A binder at this site on a GCN5-related N-acetyltransferase from Alphaproteobacteria faces a mixed chemical problem. Aromatic rings lie among charged side chains and polar loops, so it must cover hydrophobic surface without stranding groups that need hydrogen bonds.

Target sequence: MRQFRADDADEMHKCFADPETMRFWNQPVYTKRVETERSVRNFIDCTPSYYRFWAVADEADDRCLGLVNYHDGHIRSRRASIGYMINPARHRQGLAAEAVTAMLDFCFAELGLHRIQAFIHPDNSASIGLVEKLGFSREGVLRDNLRVGDVWRDDLLYALLSREWRN

Starting 82-residue minibinder: MKLSKKEIEENIKTIEKTLKERVNGIDDDTLDEVLKKAKEELASGEMPLFPVPFENNGRYYKLVVEIKDGKVTPRISPYASQ

Folding the sequences together gives this model.
Amino acid sequence: MRQFRADDADEMHKCFADPETMRFWNQPVYTKRVETERSVRNFIDCTPSYYRFWAVADEADDRCLGLVNYHDGHIRSRRASIGYMINPARHRQGLAAEAVTAMLDFCFAELGLHRIQAFIHPDNSASIGLVEKLGFSREGVLRDNLRVGDVWRDDLLYALLSREWRN
Amino acid sequence: MKLSKKEIEENIKTIEKTLKERVNGIDDDTLDEVLKKAKEELASGEMPLFPVPFENNGRYYKLVVEIKDGKVTPRISPYASQ
Repeated sequence: MRQFRADDADEMHKCFADPETMRFWNQPVYTKRVETERSVRNFIDCTPSYYRFWAVADEADDRCLGLVNYHDGHIRSRRASIGYMINPARHRQGLAAEAVTAMLDFCFAELGLHRIQAFIHPDNSASIGLVEKLGFSREGVLRDNLRVGDVWRDDLLYALLSREWRN
Repeated sequence: MKLSKKEIEENIKTIEKTLKERVNGIDDDTLDEVLKKAKEELASGEMPLFPVPFENNGRYYKLVVEIKDGKVTPRISPYASQ
């Protein structure tokens, strides 16, 4: 994973404008390139105590394939939530797990977080499988936890504690 | 640290600039509401309740503000989970 740069907007727009890629995301599909450009600027200019984004790039050509992030940082509780989006059409198997693993290493080792959360759409079986493989525990179902457009959705709450990571 | 009225007004101008630059097509009513909440948070004299969440044109945002030496560094944190 690497820092975002302004020219990542072209590849990120292919993700944000695609209804299938955005199916479980917590924002509506993007309709204009300028929306993606502004989002990438916000990924670049971050507040590390609260959130940070990384580009997930192809090792061969440095092409942006998606993102990983932490957000909702809570300094006193040493807690944050994570998100990720990897373009499934053109990535090798296991890339999402590698990128999320690298971010978790950073969150636990460099940020010193104690607890990491993931809110996952109940129908997102790929994301559920990923976090369970990484050792997250399901803690519950949050009914109507999020409104995206005019639709209410449930979230599954998964968490991972620092003492559970790589030990 | 409690900010003076003048410092709050200067910091609100910085926040307004960030909202206009970073939020796609922010409407005037939303801008006024977010700035009002930010002004209340800066005036509180305690750790303010940042982030300030808001919705604009069907998209969801959080205003995040760090304060150093009486000056703000505002950012727009995307909603970004699956």

All structures and outcomes here are computed, with nothing measured in the lab. Each design is built on the best so far, the template. Mutated residues are the binder's, and their contact partners are the target's.

The first design is E21H+K62T+V64E+R75K. Glu21 grazes Arg38 and Arg41, Lys62 engages Tyr50 and Asp72, Val64 rests on Thr47 and Tyr50, and Arg75 lies along Asp45, Cys46 and Tyr51. In this variant, the predicted interaction is greatly weakened. No reliable pose emerges, but losing the Asp72 salt bridge and putting a carboxylate against Tyr50 are plausible costs.

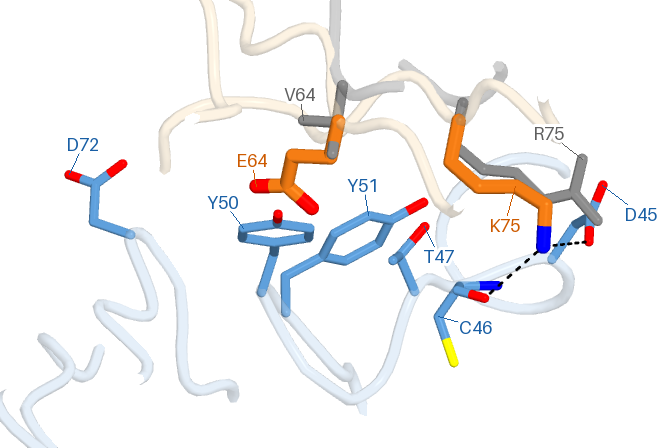
R75K and V64E near target Cys46, Thr47, Tyr50 and Tyr51, with old side chains gray, new ones orange and target residues blue. Here and below, any dashes link polar atoms that lie close in one sampled model; the description keeps to bonds found in a majority of the models.

The binder is next altered by R59M+Y60K+E66N+P78L. Arg59 pairs with Glu35, Tyr60 spans Gln27 and Val148, Glu66 hydrogen-bonds to Ser49, and Pro78 nestles among Asn42, Phe43, Tyr51 and Phe53. The modelled grip is sharply loosened. Several anchors may fail together, though there is no dependable structure to check.

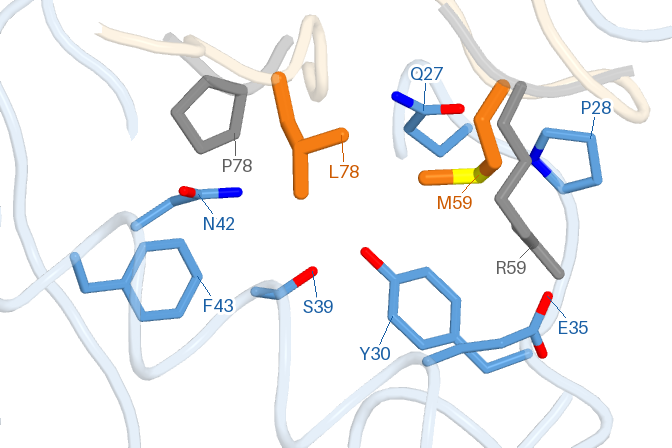
R59M and P78L overlaid on the template's pose, near target Tyr30, Glu35 and Phe43.

R22V+S81A removes Arg22's links to Asn42 and Asp45, and the Ser81 hydroxyl that bonds to Asn26. It is expected to weaken the complex greatly. The binder's placement is uncertain, but neither new side chain can hydrogen-bond, which may matter.

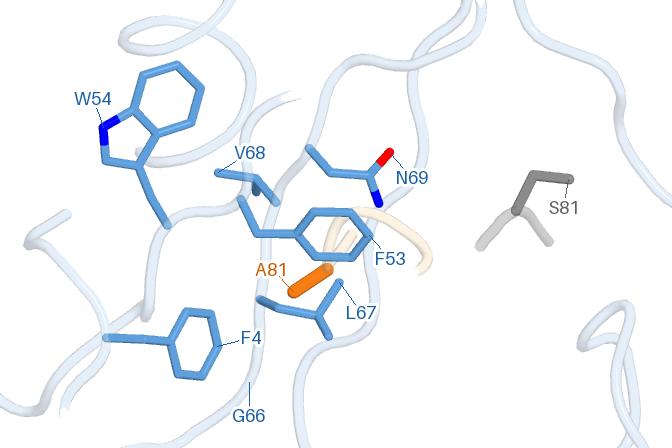
S81A overlaid on the template's pose, with target Phe53, Trp54 and Asn69.

R22Y+N24K changes Arg22 again, along with Asn24, which hydrogen-bonds to Arg38. If it is made, the binder is predicted to bind worse. The geometry is unresolved, although Lys24 might be repelled by the target's Arg38.

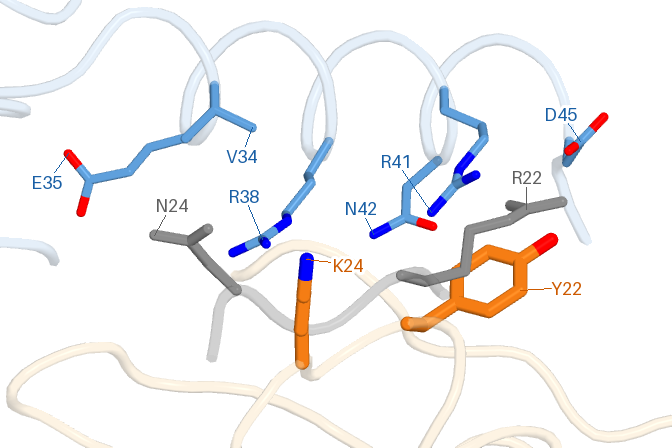
R22Y and N24K near target Arg38, Asn42 and Asp45.

I76M+Y79Q replaces Ile76, whose backbone bonds to Tyr51, and Tyr79, which leans on Asn26 and Gln27. This form is modelled to grip about as tightly, and is not kept. Met76 meets Asn42 and Gln79 retains Gln27, suggesting that the ring at binder position 79 is dispensable.

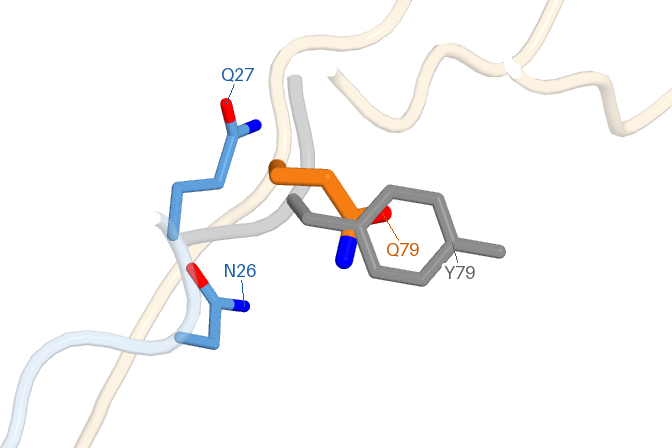
Y79Q beside target Asn26 and Gln27.

R22Q+R59F alters both Arg22, the partner of Asp45, and Arg59, which bonds to Glu35 and the backbone of Pro28 and Val29. Here the computed interaction is weakened. Gln22 only brushes the target, and Phe59 lies against Pro28, Tyr30 and Glu35. That packing apparently fails to repay the lost polar bonds.

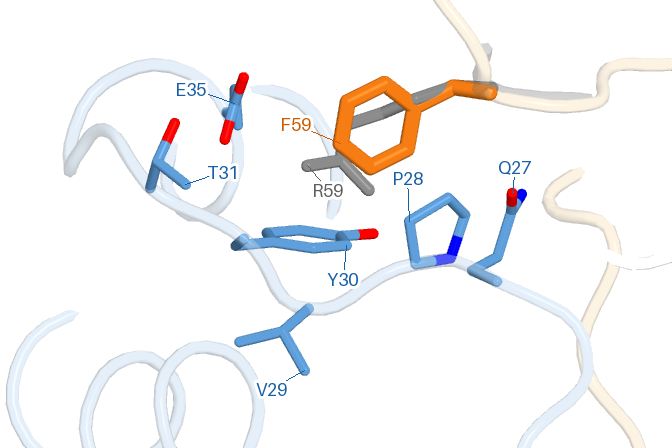
R59F near target Pro28, Tyr30 and Glu35.

With R22V+Y60S+R75K+A80I, three familiar positions change alongside Ala80, which is tucked against Trp25 and Phe53. The predicted grip is thereby loosened. Isoleucine may be too bulky there, but no trustworthy pose is available to assign blame.

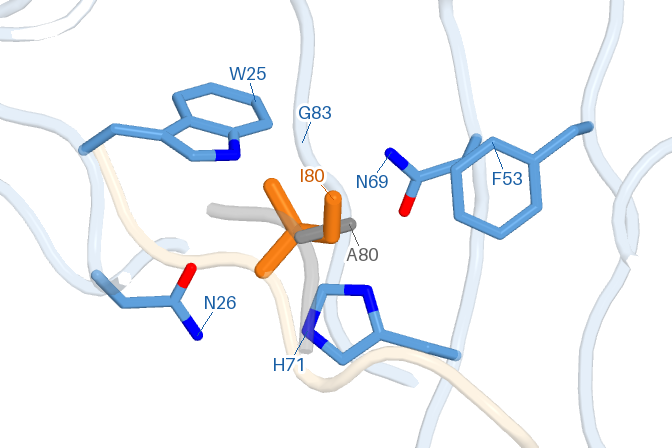
A80I among target Trp25, Phe53 and Asn69.

I76S+Q82L revisits Ile76, beside Tyr51, and changes the terminal Gln82, which contacts Trp25 and Tyr84. It is expected to weaken the complex. Ser76's backbone bonds to Asn42, while Leu82 sits among the target's Ile82, Tyr84 and Ile120. The added hydrophobic contact perhaps cannot offset a lost bond to Tyr84's backbone or a less stable binder strand.

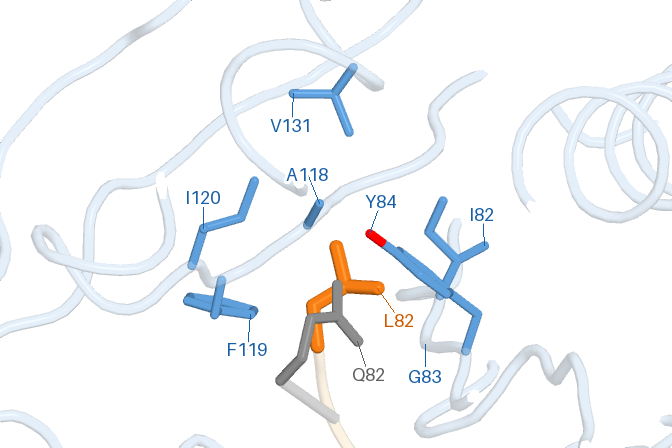
Q82L near target Ile82, Tyr84 and Ile120.

R75N+Q82G shortens Arg75, lying along Asp45, Cys46 and Tyr51, and strips the side chain from Gln82. With these mutations, the binder is predicted to bind better, and it becomes the template. Asn75 hydrogen-bonds to Thr47 and the Cys46 backbone, while Gly82 makes only glancing contact. A short amide may suit this target loop, though either mutation could be responsible.

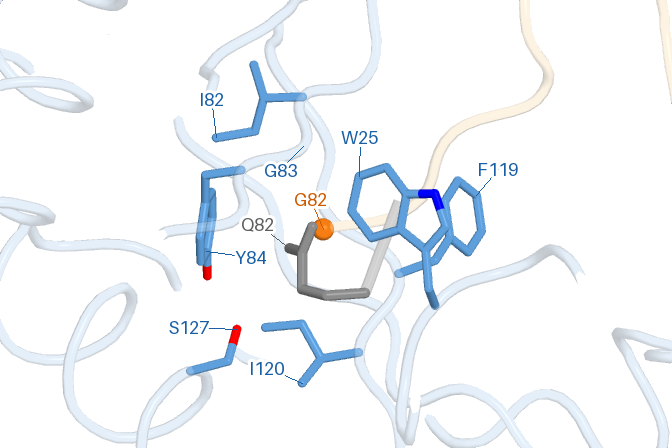
Q82G near target Trp25, Tyr84 and Phe119.

R22P+S77E replaces Arg22, bonded to Asn42 and the Asp45 backbone, and Ser77, resting on Tyr50 and Tyr51. This form has much the same computed grip, so the template stands. Pro22 makes no lasting contact, and Glu77 touches Tyr51 near the like-charged Asp72. New contacts from the binder's Val23 and Asn24 to Arg38 may compensate.

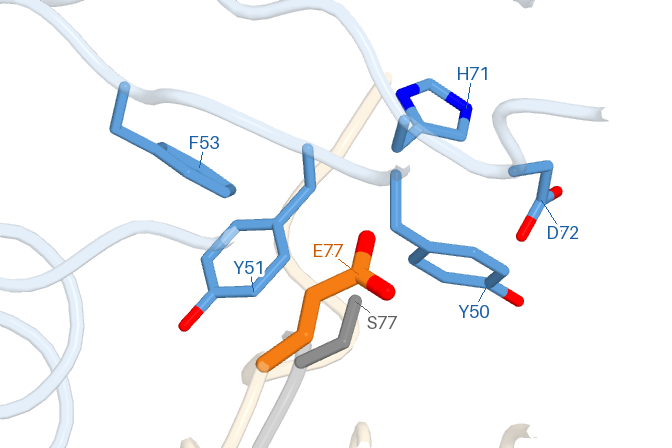
S77E near target Tyr50, Tyr51 and Asp72.

E21T+N24V changes Glu21, whose backbone bonds to Arg38, and Asn24, now only skimming that target helix. In this variant, the predicted interaction is strengthened, and both mutations carry forward. Thr21 keeps the backbone bond, and Val24 settles against Val34 and Arg38, probably because a small hydrophobe suits their aliphatic surfaces.

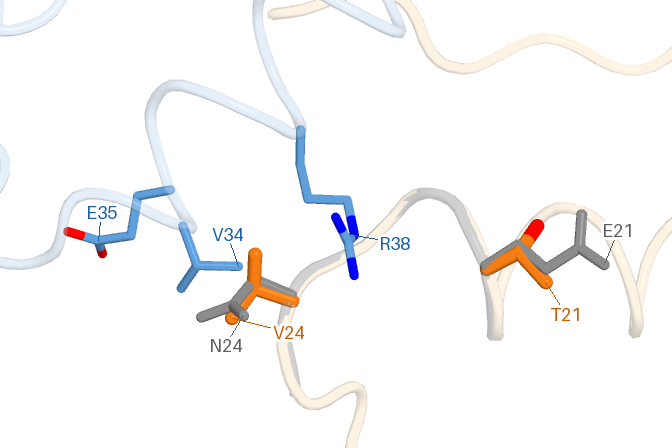
N24V and E21T beside target Val34, Glu35 and Arg38.

The binder is then altered by R59H+Y60K+S77L+Y79G. Arg59 pairs with Glu35, Tyr60 contacts Gln27 and Gly149, Ser77 touches Tyr51, and Tyr79 touches Asn26. The modelled grip is tightened, giving a new template.

Leu77 fits among Tyr50, Tyr51, Phe53 and His71, His59 rests on Pro28 and Tyr30, and Lys60 reaches Leu146 and the Arg147 backbone. The binder's Ala80 and Ser81 regain hydrogen bonds to Asn69 and Asn26, respectively. Filling the aromatic pocket is an attractive explanation, but no mutation is isolated. Y60K also appeared in an earlier, much poorer design, so its company seems to matter.

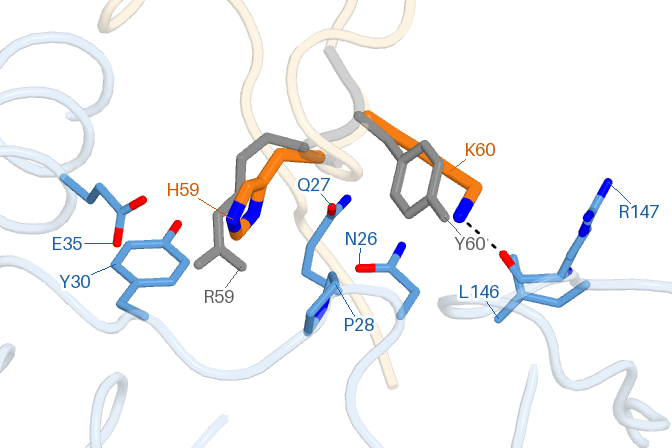
R59H and Y60K near target Pro28, Tyr30, Leu146 and Arg147.

T21E+V24D+P51A+L77H changes Thr21 and Val24 at Arg38, Pro51 on Tyr50, and Leu77 in the aromatic pocket. It is expected to weaken the complex greatly. Asp24 gains a salt bridge to Arg38 but leaves Val34, and Glu21 disengages. His77 keeps leucine's neighbours, so the trouble may be polar groups occupying hydrophobic sites, along with backbone bonds lost from the binder's Ala80 and Ser81.

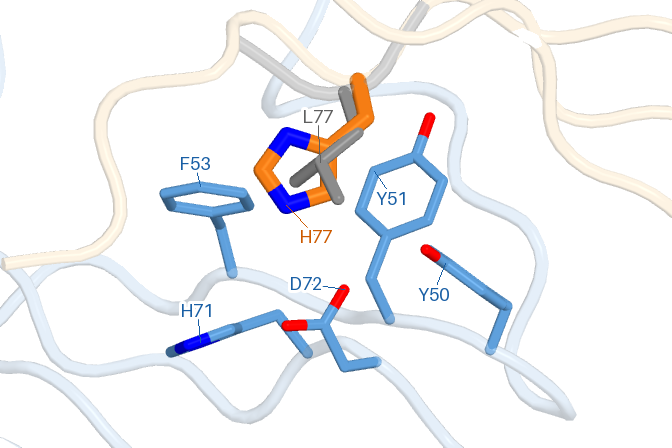
L77H among target Tyr50, Tyr51, Phe53 and His71.

L49P+E66D affects two strand residues, Leu49 on Tyr50 and Glu66 on Thr47. If it is made, predicted binding is far worse. Pro49 still meets Tyr50, but Asp66 scarcely reaches Thr47, and the binder's Lys62 loses its packing against Tyr50. These modest changes hardly explain the drop; proline may distort the binder's sheet.

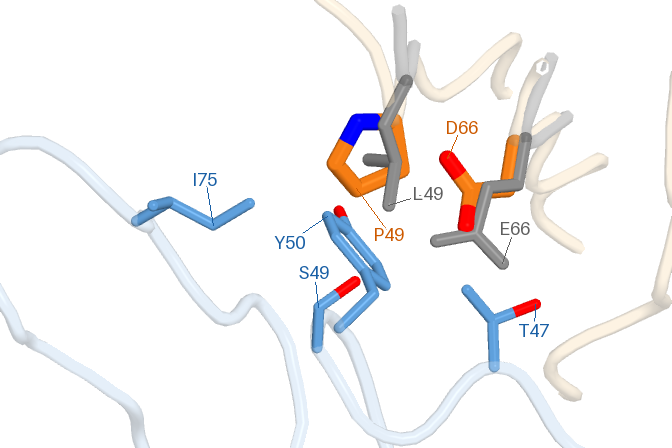
L49P and E66D near target Thr47, Ser49 and Tyr50.

L49F+G58P+K60L+I76V replaces Leu49 on Tyr50, Gly58 near Pro28, Lys60 at Gln27, Leu146 and Arg147, and Ile76 on Asn42. This form is modelled to grip far less tightly. Pro58 meets Pro28, but Phe49 largely leaves Tyr50, Leu60 shifts to Asn26, and the binder's Ser81 loses hydrogen bonds there. Disruption of that polar network is a likely contributor.

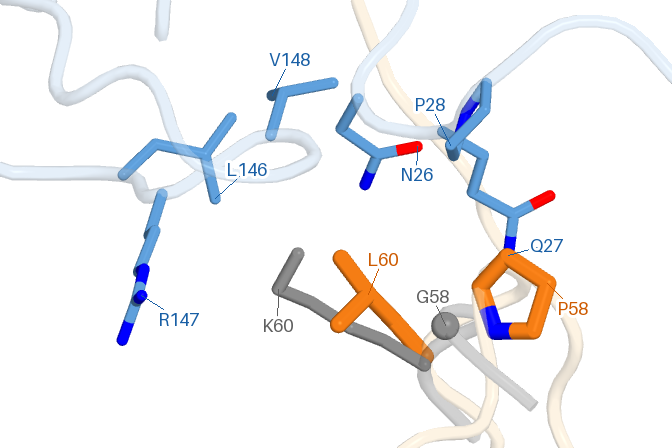
K60L and G58P near target Asn26, Pro28 and Arg147.

H59Y+A80N enlarges His59, on Pro28 and Tyr30, and Ala80, which contacts Asn69 and His71. In this variant, the computed interaction is greatly weakened. Tyr59 lies against Tyr30 and Glu35, while Asn80 bonds to Trp25, Tyr30 and Ser39. The binder's Ser81 again loses bonds to Asn26, suggesting that the new partners pull the tail out of position.

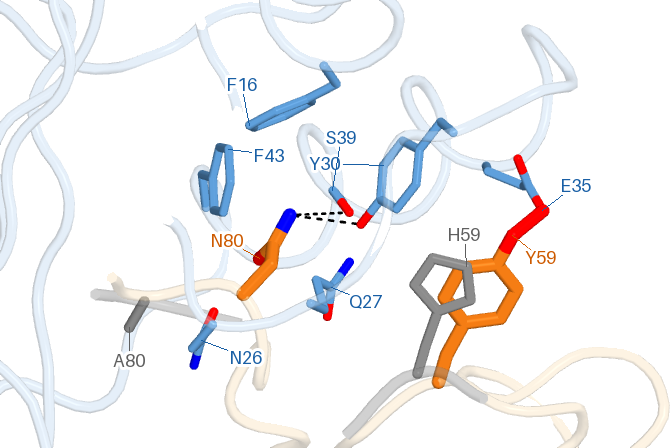
A80N and H59Y near target Asn26, Tyr30, Glu35 and Ser39.

P51W+I76Q+L77F+G82V alters Pro51 on Tyr50, Ile76 at Asn42 and Tyr51, Leu77 in its pocket, and the lightly engaged Gly82. The predicted grip is severely loosened. No credible pose results, so crowding by the larger side chains remains a guess.

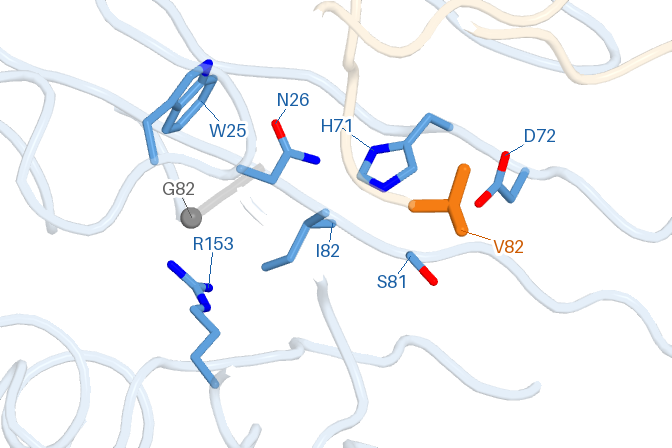
G82V overlaid on the template's pose, near target Trp25, Asn26 and His71.

The best design overall therefore carries E21T+N24V+R59H+Y60K+R75N+S77L+Y79G+Q82G. Its interface is modelled with confidence, and it is predicted to bind far better than the start.

Final sequence: MKLSKKEIEENIKTIEKTLKTRVVGIDDDTLDEVLKKAKEELASGEMPLFPVPFENNGHKYKLVVEIKDGKVTPNILPGASG

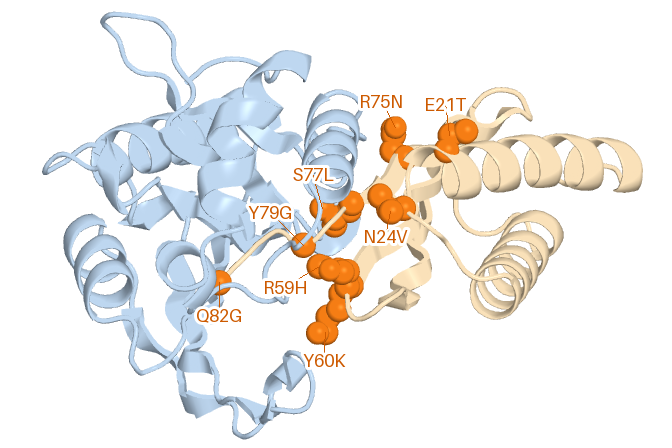
The final complex, with the target pale blue, the binder pale orange and side chains that differ from the start as orange spheres.

The predictions favor compact hydrophobic cover for the target's Tyr50, Tyr51 and Phe53, supplied by the binder's Leu49, Pro51, Val64, Leu77 and Pro78. At the edges, they favor a small hydrophobe at binder position 24 against Val34, and accommodate His59 against Tyr30. Polar binder residues secure the rim: Asn75 bonds to Cys46 and Thr47, Lys62 to Asp72, and Lys60 to the Arg147 backbone. The tail does best with small residues, letting its Ala80 and Ser81 reach the target's Asn69 and Asn26.

Because the mutations came in groups, these individual preferences are inferences. With that caution, the predictions argue against carboxylates at binder positions 24 and 64, proline at 49, rings in place of Leu77 and extra bulk at 80. A new salt bridge or hydrogen bond appears to be a poor trade when it displaces the packing and backbone bonds already there.